# Nanobody substitutions against a Bacillales helix-turn-helix transcriptional regulator

Target sequence: MSDLLIGRLIKELRKKKNITMVDFAKRIKISQPSLSKIESGRQEVSFSLLESICHEFGITRSHFFQMLERDSIYHQTSSALNFEEPVDANKEIEHKIGELVSKMTFEQKKALFTFLFSSSKE

Starting nanobody, numbered sequentially: QVQLVESGGRLVQTGGSLRLSCAASGDIFIKDAMGWFRQAPGKEREFVAAINWISGRTYYADSVAGRFTISRDNAKNTVALQMNSLKPEDTAIYYCAAKIWERDGSLKTYWGQGTQVTVSS

Predicted structure:
């Protein structure tokens, strides 16, 4: 996970709440220099510190990481750039898989089918 | 509650340049992405360019790559589209769009009203 993107999102959330770096650092019990390094991506955020940060913003860690995943989704699928309707990530992945499969030889398709069929038996 | 207002569309000659601007206002929690789409008469709306807000990464349609540049202005809720080497095929209504995270965790899309760009030969 990119420390830079994590830091940028923390900064955006802090600014939306209109909280200064000094005050926010006090709330999450770190020094302001440490917060500055975190927001610029120069220092990792520990698991426990991320919990405190999400708590201060009233969001879950799951929601925090969902916000970060969007850049990876846009990079992997061009249809994610369609702003008209929410992008269903499962459907986009299924479409991309179909494109890859269409390029496979028959033998490759057979191997894939065998693997997927074995996995679905559980 | 979120409003997008485009500006800067006008008539320009082939080979000319034009800069569009889009200002977002209202209750904006966290921006996911902002971008530009266009629609020529009788055609479907097509993607032009977008910028992911957190990463700053930019994306372009093949038809405009190398000629158009999307950027954020000094104001954080504003995006611009610099359009160079304009062709008659670029004639369209240009729409600003934004995907915005709401506080309830939903991701919503907002559209502007559009600004007309006309490129004459």

All structures and binding effects here come from computation, not measurement.

## A98->L/W101->D/R103->I/G105->L

The nanobody's W101 packs against target H63, Q66, M67 and R70; the other three residues only graze the target. Is this mutant predicted to strengthen or weaken binding?

Result: Predicted to weaken it. No reliable pose emerges. Replacing a broad aromatic ring with a small acid is a plausible cause, though untested alone.

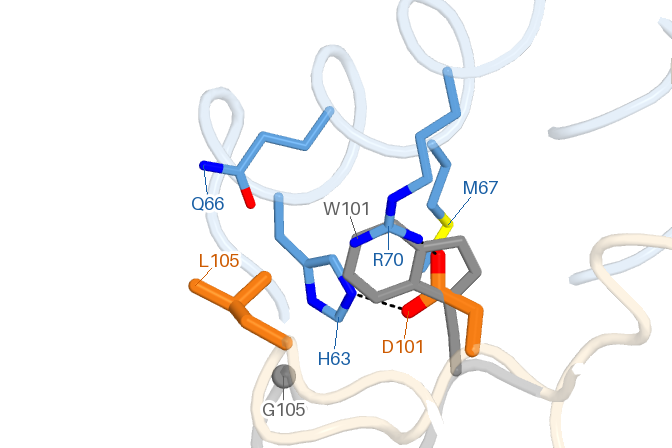
W101->D and G105->L near target H63, Q66, M67 and R70, with old side chains gray, new ones orange and target residues blue. Dashes in these pictures mark polar contacts in a single prediction; a bond that most other predictions lack is treated as absent in the text.

## F29->S/G56->P/Y59->E/W101->N

In CDR1, F29 lies against target L13 and K16. In CDR2, G56 brushes target R8, and Y59 meets target Y74 and H75. CDR3's W101 changes too. Would you expect a stronger or weaker binder?

Result: Much weaker, by prediction. The complex cannot be placed confidently, perhaps because three aromatic contacts vanish together.

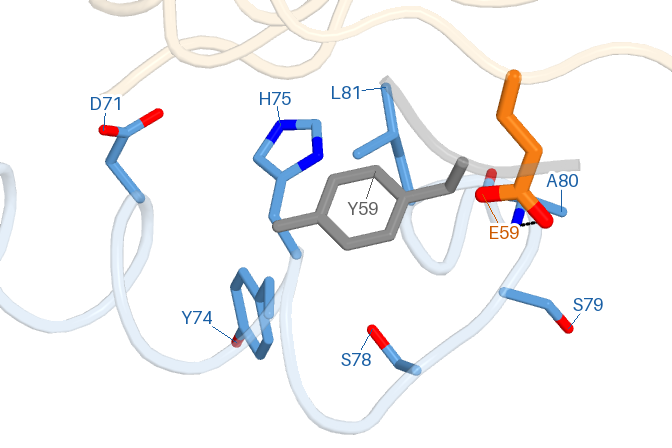
Y59->E near target D71, Y74, H75 and L81.

## G56->L/W101->R/G105->L

The glycines skim target R8 and H63 respectively, while W101 covers target H63, Q66, M67 and R70. Are these substitutions tolerated without loss of affinity?

Result: No, predicted affinity falls sharply. There is no dependable pose. Arginine might repel target R70, or the leucines might crowd their loops.

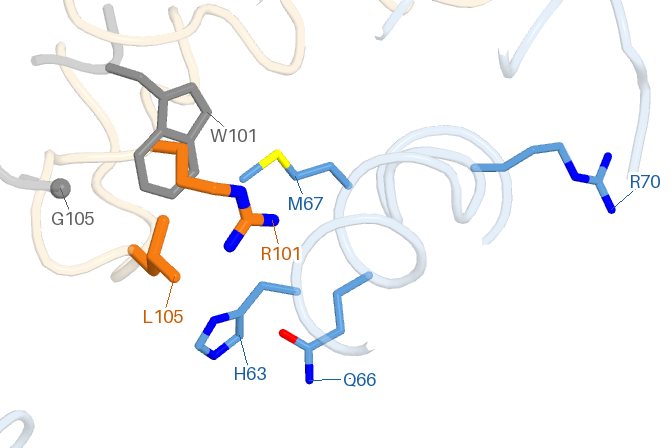
W101->R and G105->L beside target H63, Q66, M67 and R70.

## I30->F/D32->Y/I54->E/T109->Y

I30 packs against target E12, L13 and M67, and I54 against target L5, L9 and E12. D32 forms a salt bridge with target R70, and T109 hydrogen-bonds to target F83's backbone. Does this mutant help or harm binding?

Result: It harms predicted binding greatly. No convincing pose remains. Removing the salt bridge and putting an acid among leucines could both contribute.

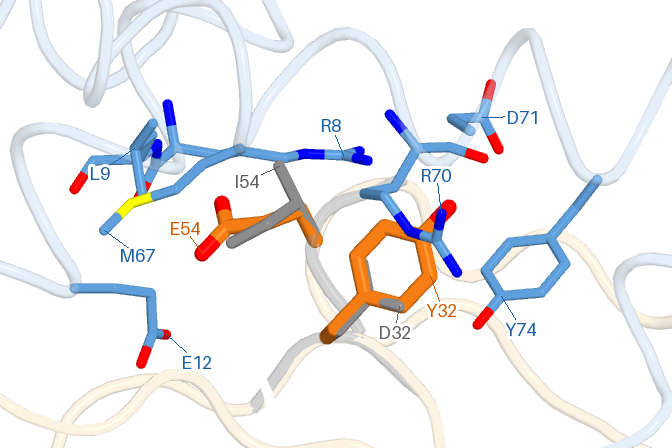
D32->Y and I54->E, overlaid on the parent's pose, near target R8, L9, E12 and R70.

## I28->T/N52->W/R57->H/T109->N

The backbone of I28 bonds to target K16. N52 touches target D71, R57 bonds to target H75, and T109 to target F83. Do these substitutions compromise binding?

Result: They don't; predicted binding strengthens, and this becomes the parent sequence. W52 spreads across target R70, D71 and L81, and both W52 and H57 hydrogen-bond to that aspartate. T28 adds a bond to target K16, and N109 one to target E84's backbone. Together these gains apparently outweigh lost contacts with target Y74 and H75.

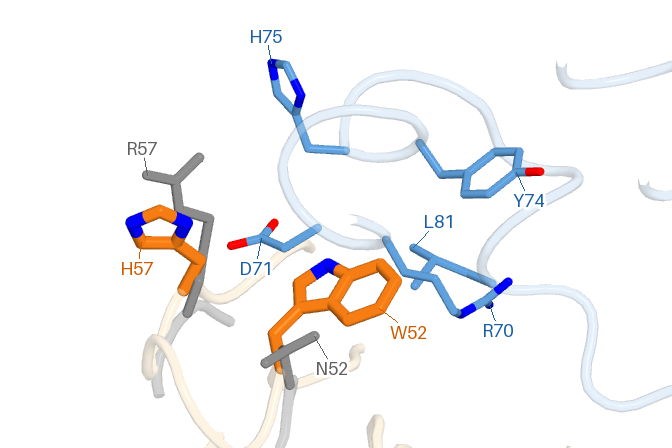
N52->W and R57->H among target R70, D71, Y74, H75 and L81.

## D32->K/I54->L/R103->L/L107->N

D32 and L107 both contact target R70, I54 sits against target L5, L9 and E12, and R103 grazes target K16. Is binding predicted to strengthen or weaken?

Result: Predicted to weaken greatly. No trustworthy pose appears. Lysine turns attraction to target R70 into likely repulsion, although the other substitutions may matter too.

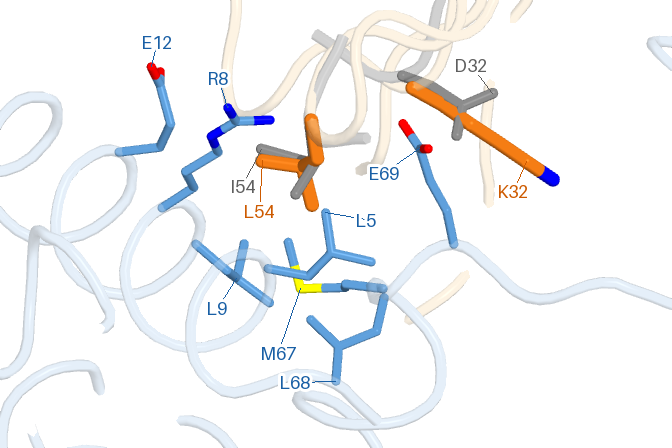
I54->L and D32->K near target L5, L9, E12, M67 and E69.

## G105->A

G105, in CDR3, makes only slight contact with target H63. Would you call this mutant a stronger or weaker binder?

Result: Stronger, by prediction, and it becomes the parent sequence. The added methyl packs against target H63, probably filling a small gap. Leucine here appeared only alongside W101 substitutions, so the room available is uncertain.

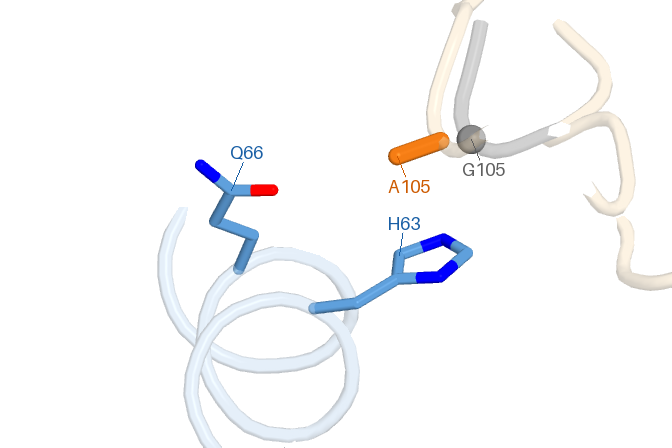
G105->A beside target H63 and Q66.

## A33->F/S55->G/Y59->F

A33 brushes target L81 and F83, and Y59 rests on target S78. S55 touches target L5 and hydrogen-bonds to target R8 and D71. Is this combination tolerated without loss of affinity?

Result: No, much of the predicted affinity is lost. F59 reaches target Y74 and L81, but F33 finds no lasting contact. G55 keeps only its backbone bond to target R8, so the missing hydroxyl is a suspect.

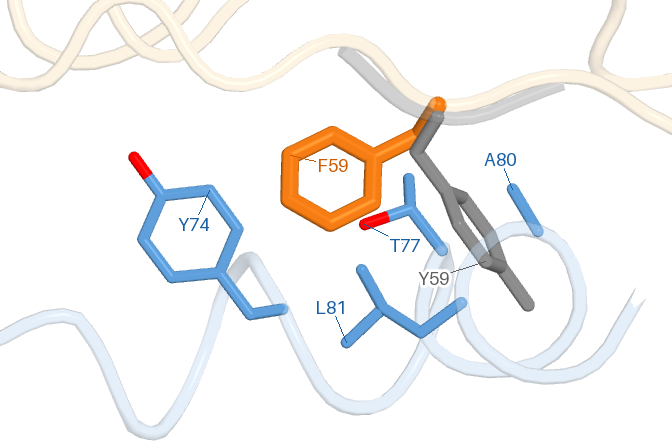
Y59->F, with the parent overlaid on the new pose, near target Y74, T77, A80 and L81.

## D32->Y/A50->P/S55->T

D32 pairs with target R70, A50 packs against target L81, and S55 bonds to target R8 and D71. Do these substitutions help or harm?

Result: They do severe harm to predicted binding. The pose is uncertain. Tyrosine cannot form the salt bridge, proline may distort its strand, and threonine adds bulk.

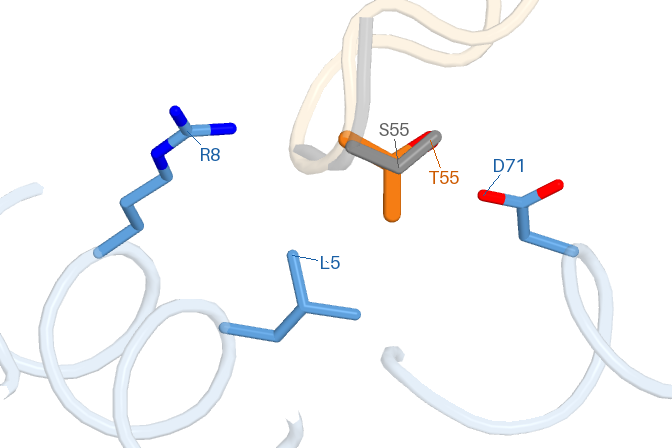
S55->T, overlaid on the parent's pose, near target L5, R8 and D71.

## D32->E/Y59->F/A98->E

D32 holds the salt bridge to target R70, Y59 touches target S78, and A98 hardly reaches target F83. Is binding compromised?

Result: No, predicted binding stays about level, and the parent sequence is kept. E32 preserves the salt bridge, suggesting that charge matters more than length here. F59 shifts to target Q76 and L81, while E98 remains marginal.

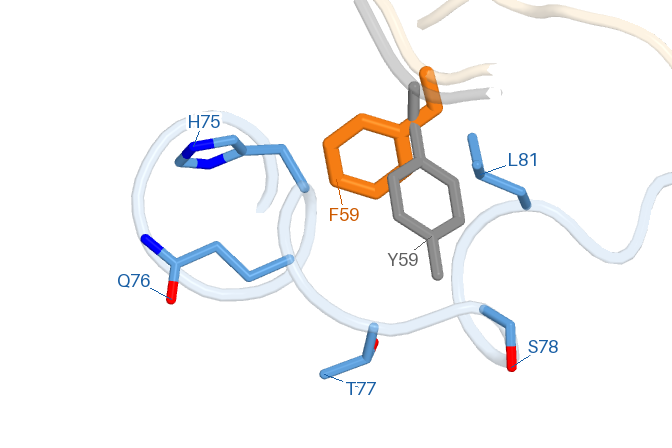
Y59->F near target H75, Q76, T77, S78 and L81.

## F29->W/W101->P/R103->Q

F29 packs against target L13 and K16, W101 spans target H63, Q66, M67 and R70, and R103 skims target K16 and H63. Is binding predicted to strengthen or weaken?

Result: Predicted to weaken greatly. W29 extends to target I59, H63 and M67, but P101 only grazes target R70 and Q103 has no stable contact. The larger ring at 29 seemingly cannot replace the one at 101.

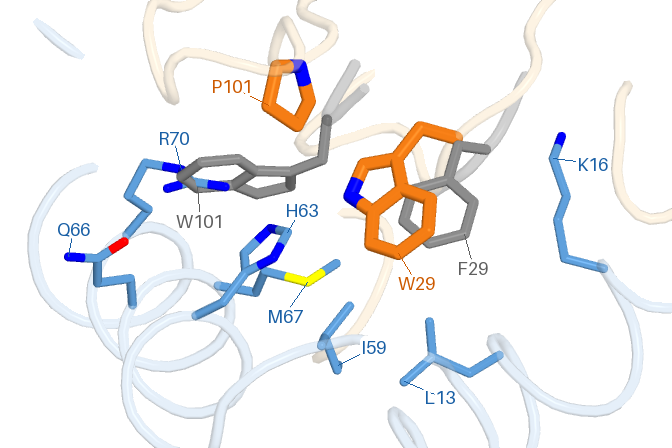
F29->W and W101->P near target L13, K16, I59, H63, M67 and R70.

## A33->S/G35->F/I54->F/R103->I

I54 nestles against target L5, L9 and E12; the other three touch the target lightly. Would you expect a stronger or weaker binder?

Result: Far weaker, by prediction. F35 gains packing on target L81 and F83, S33 loses contact, and I103 stays peripheral. F54 trades target L5 for R8, and neighboring S55 loses its bond to that arginine, hinting that the ring fits poorly.

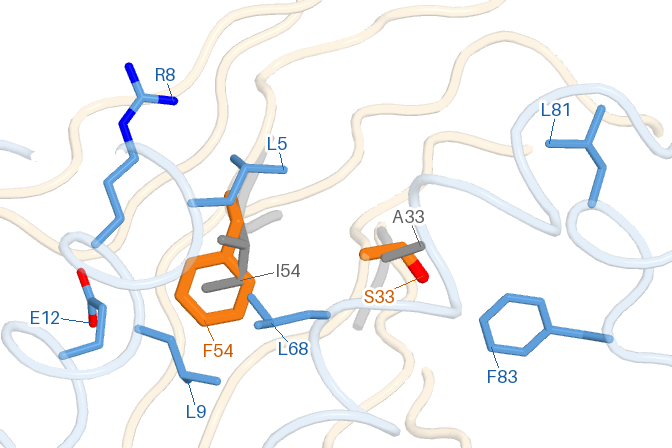
I54->F and A33->S near target L5, R8, L9, E12, L81 and F83.

## S55->V

S55 touches target L5 and bonds to target D71 and, through its backbone, R8. Is valine tolerated without loss of affinity?

Result: No, predicted affinity drops steeply. V55 still meets target L5 but makes neither hydrogen bond. The site appears to need a small polar side chain.

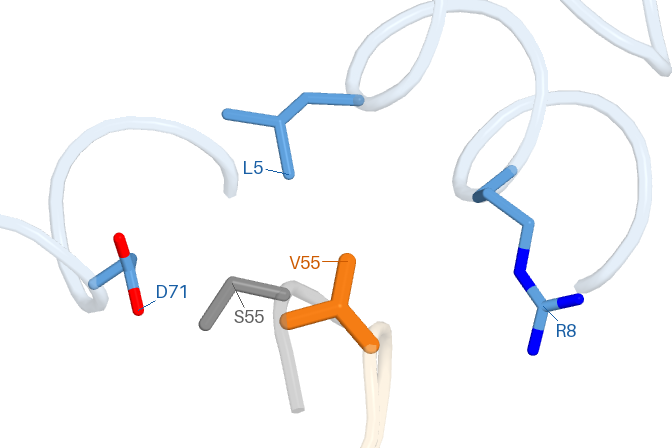
S55->V beside target L5, R8 and D71.

## K31->I/K99->L/E102->G

K31 has no persistent contact, and E102 brushes target H63. K99 packs against target L81 and F83 and bonds to target N82's backbone, but lies near the positive target R70. Does this mutant help or harm?

Result: It helps predicted binding and becomes the parent sequence. L99 keeps the packing without the like charge, G102 makes a backbone bond to target H63, and I31 stays uninvolved. Either the relieved repulsion or the new bond could explain the gain.

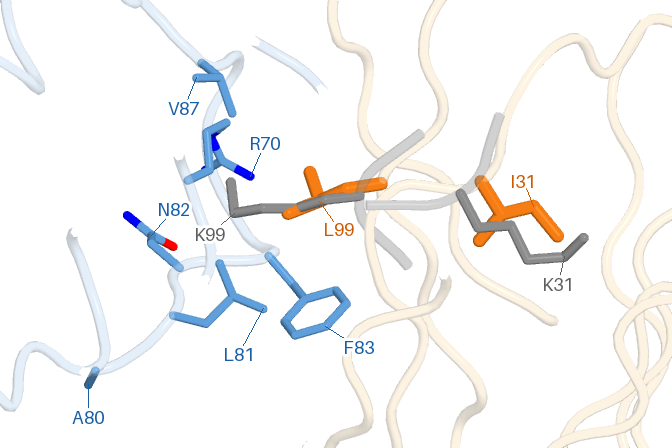
K99->L and K31->I, with target R70, L81, N82 and F83.

## D32->N/A33->K/W101->Y

D32 pairs with target R70, A33 packs against target F83, and W101 covers target H63, Q66, M67 and R70. Do these substitutions compromise binding?

Result: Yes, predicted binding is compromised. N32 exchanges the salt bridge for a bond to target R70's backbone, and Y101 reaches only target M67 and R70. New bonds from K33 to the backbone of target S79 and N82 apparently fail to compensate.

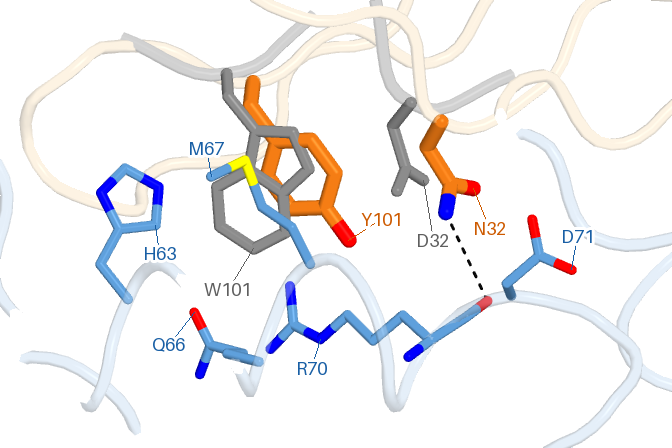
W101->Y and D32->N near target H63, Q66, M67, R70 and D71.

## S55->G

The S55 side chain lies against target L5 and hydrogen-bonds to target D71. Is glycine alone predicted to strengthen or weaken binding?

Result: Predicted to weaken it greatly. No reliable pose is found. Glycine, like valine, lacks a hydroxyl, which points to the bond with target D71 as important.

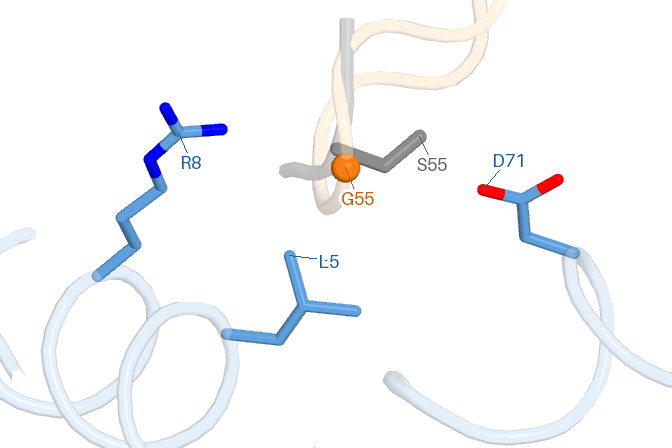
S55->G, overlaid on the parent's pose, near target L5, R8 and D71.

## I54->E

I54 packs against target L5, L9, E12 and L68, and its backbone bonds to target R8. Would glutamate give a stronger or weaker binder?

Result: Much weaker, by prediction. The pose becomes uncertain, probably because a negative charge is unwelcome among leucines and beside target E12.

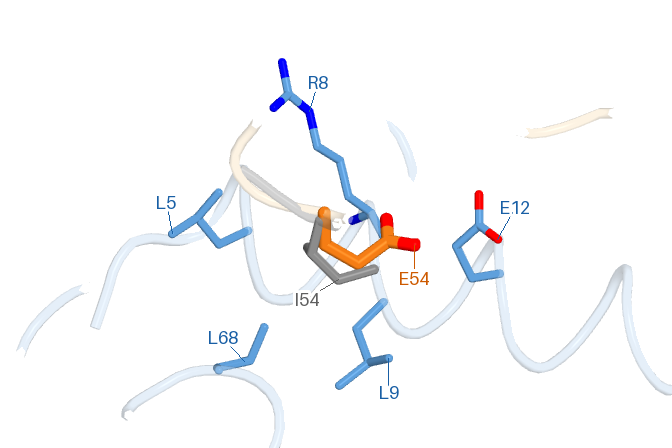
I54->E, overlaid on the parent's pose, among target L5, R8, L9, E12 and L68.

## What this target wants from a binder

The best design carries I28->T/K31->I/N52->W/R57->H/K99->L/E102->G/G105->A/T109->N. It is predicted to bind far better than the start, with moderate confidence in its interface.

Final sequence: QVQLVESGGRLVQTGGSLRLSCAASGDTFIIDAMGWFRQAPGKEREFVAAIWWISGHTYYADSVAGRFTISRDNAKNTVALQMNSLKPEDTAIYYCAALIWGRDASLKNYWGQGTQVTVSS

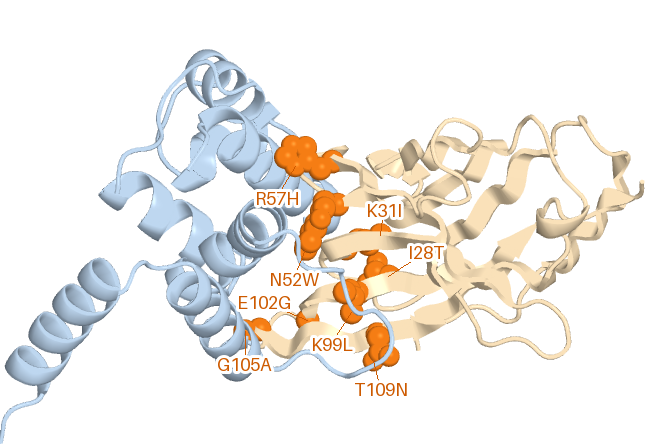
The final complex, with the target pale blue, the nanobody pale orange and substituted side chains as orange spheres.

Single substitutions give the clearest lessons: the predictions favor isoleucine over glutamate at nanobody position 54, against the target's leucines; serine at 55, bonding to target D71; and alanine over glycine at 105, against target H63.

Combined substitutions suggest an acid at 32 for target R70, tryptophan at 101 across the helix from target H63 to R70, and hydrogen-bond donors such as W52 and H57 around target D71. In the model, nanobody F29 and I30 cover target L13, while F37, L99, N109 and W111 surround target F83.

The predictions argue against charge at 54, removing the hydroxyl at 55 and, less directly, replacing W101 or placing positive side chains near target R70.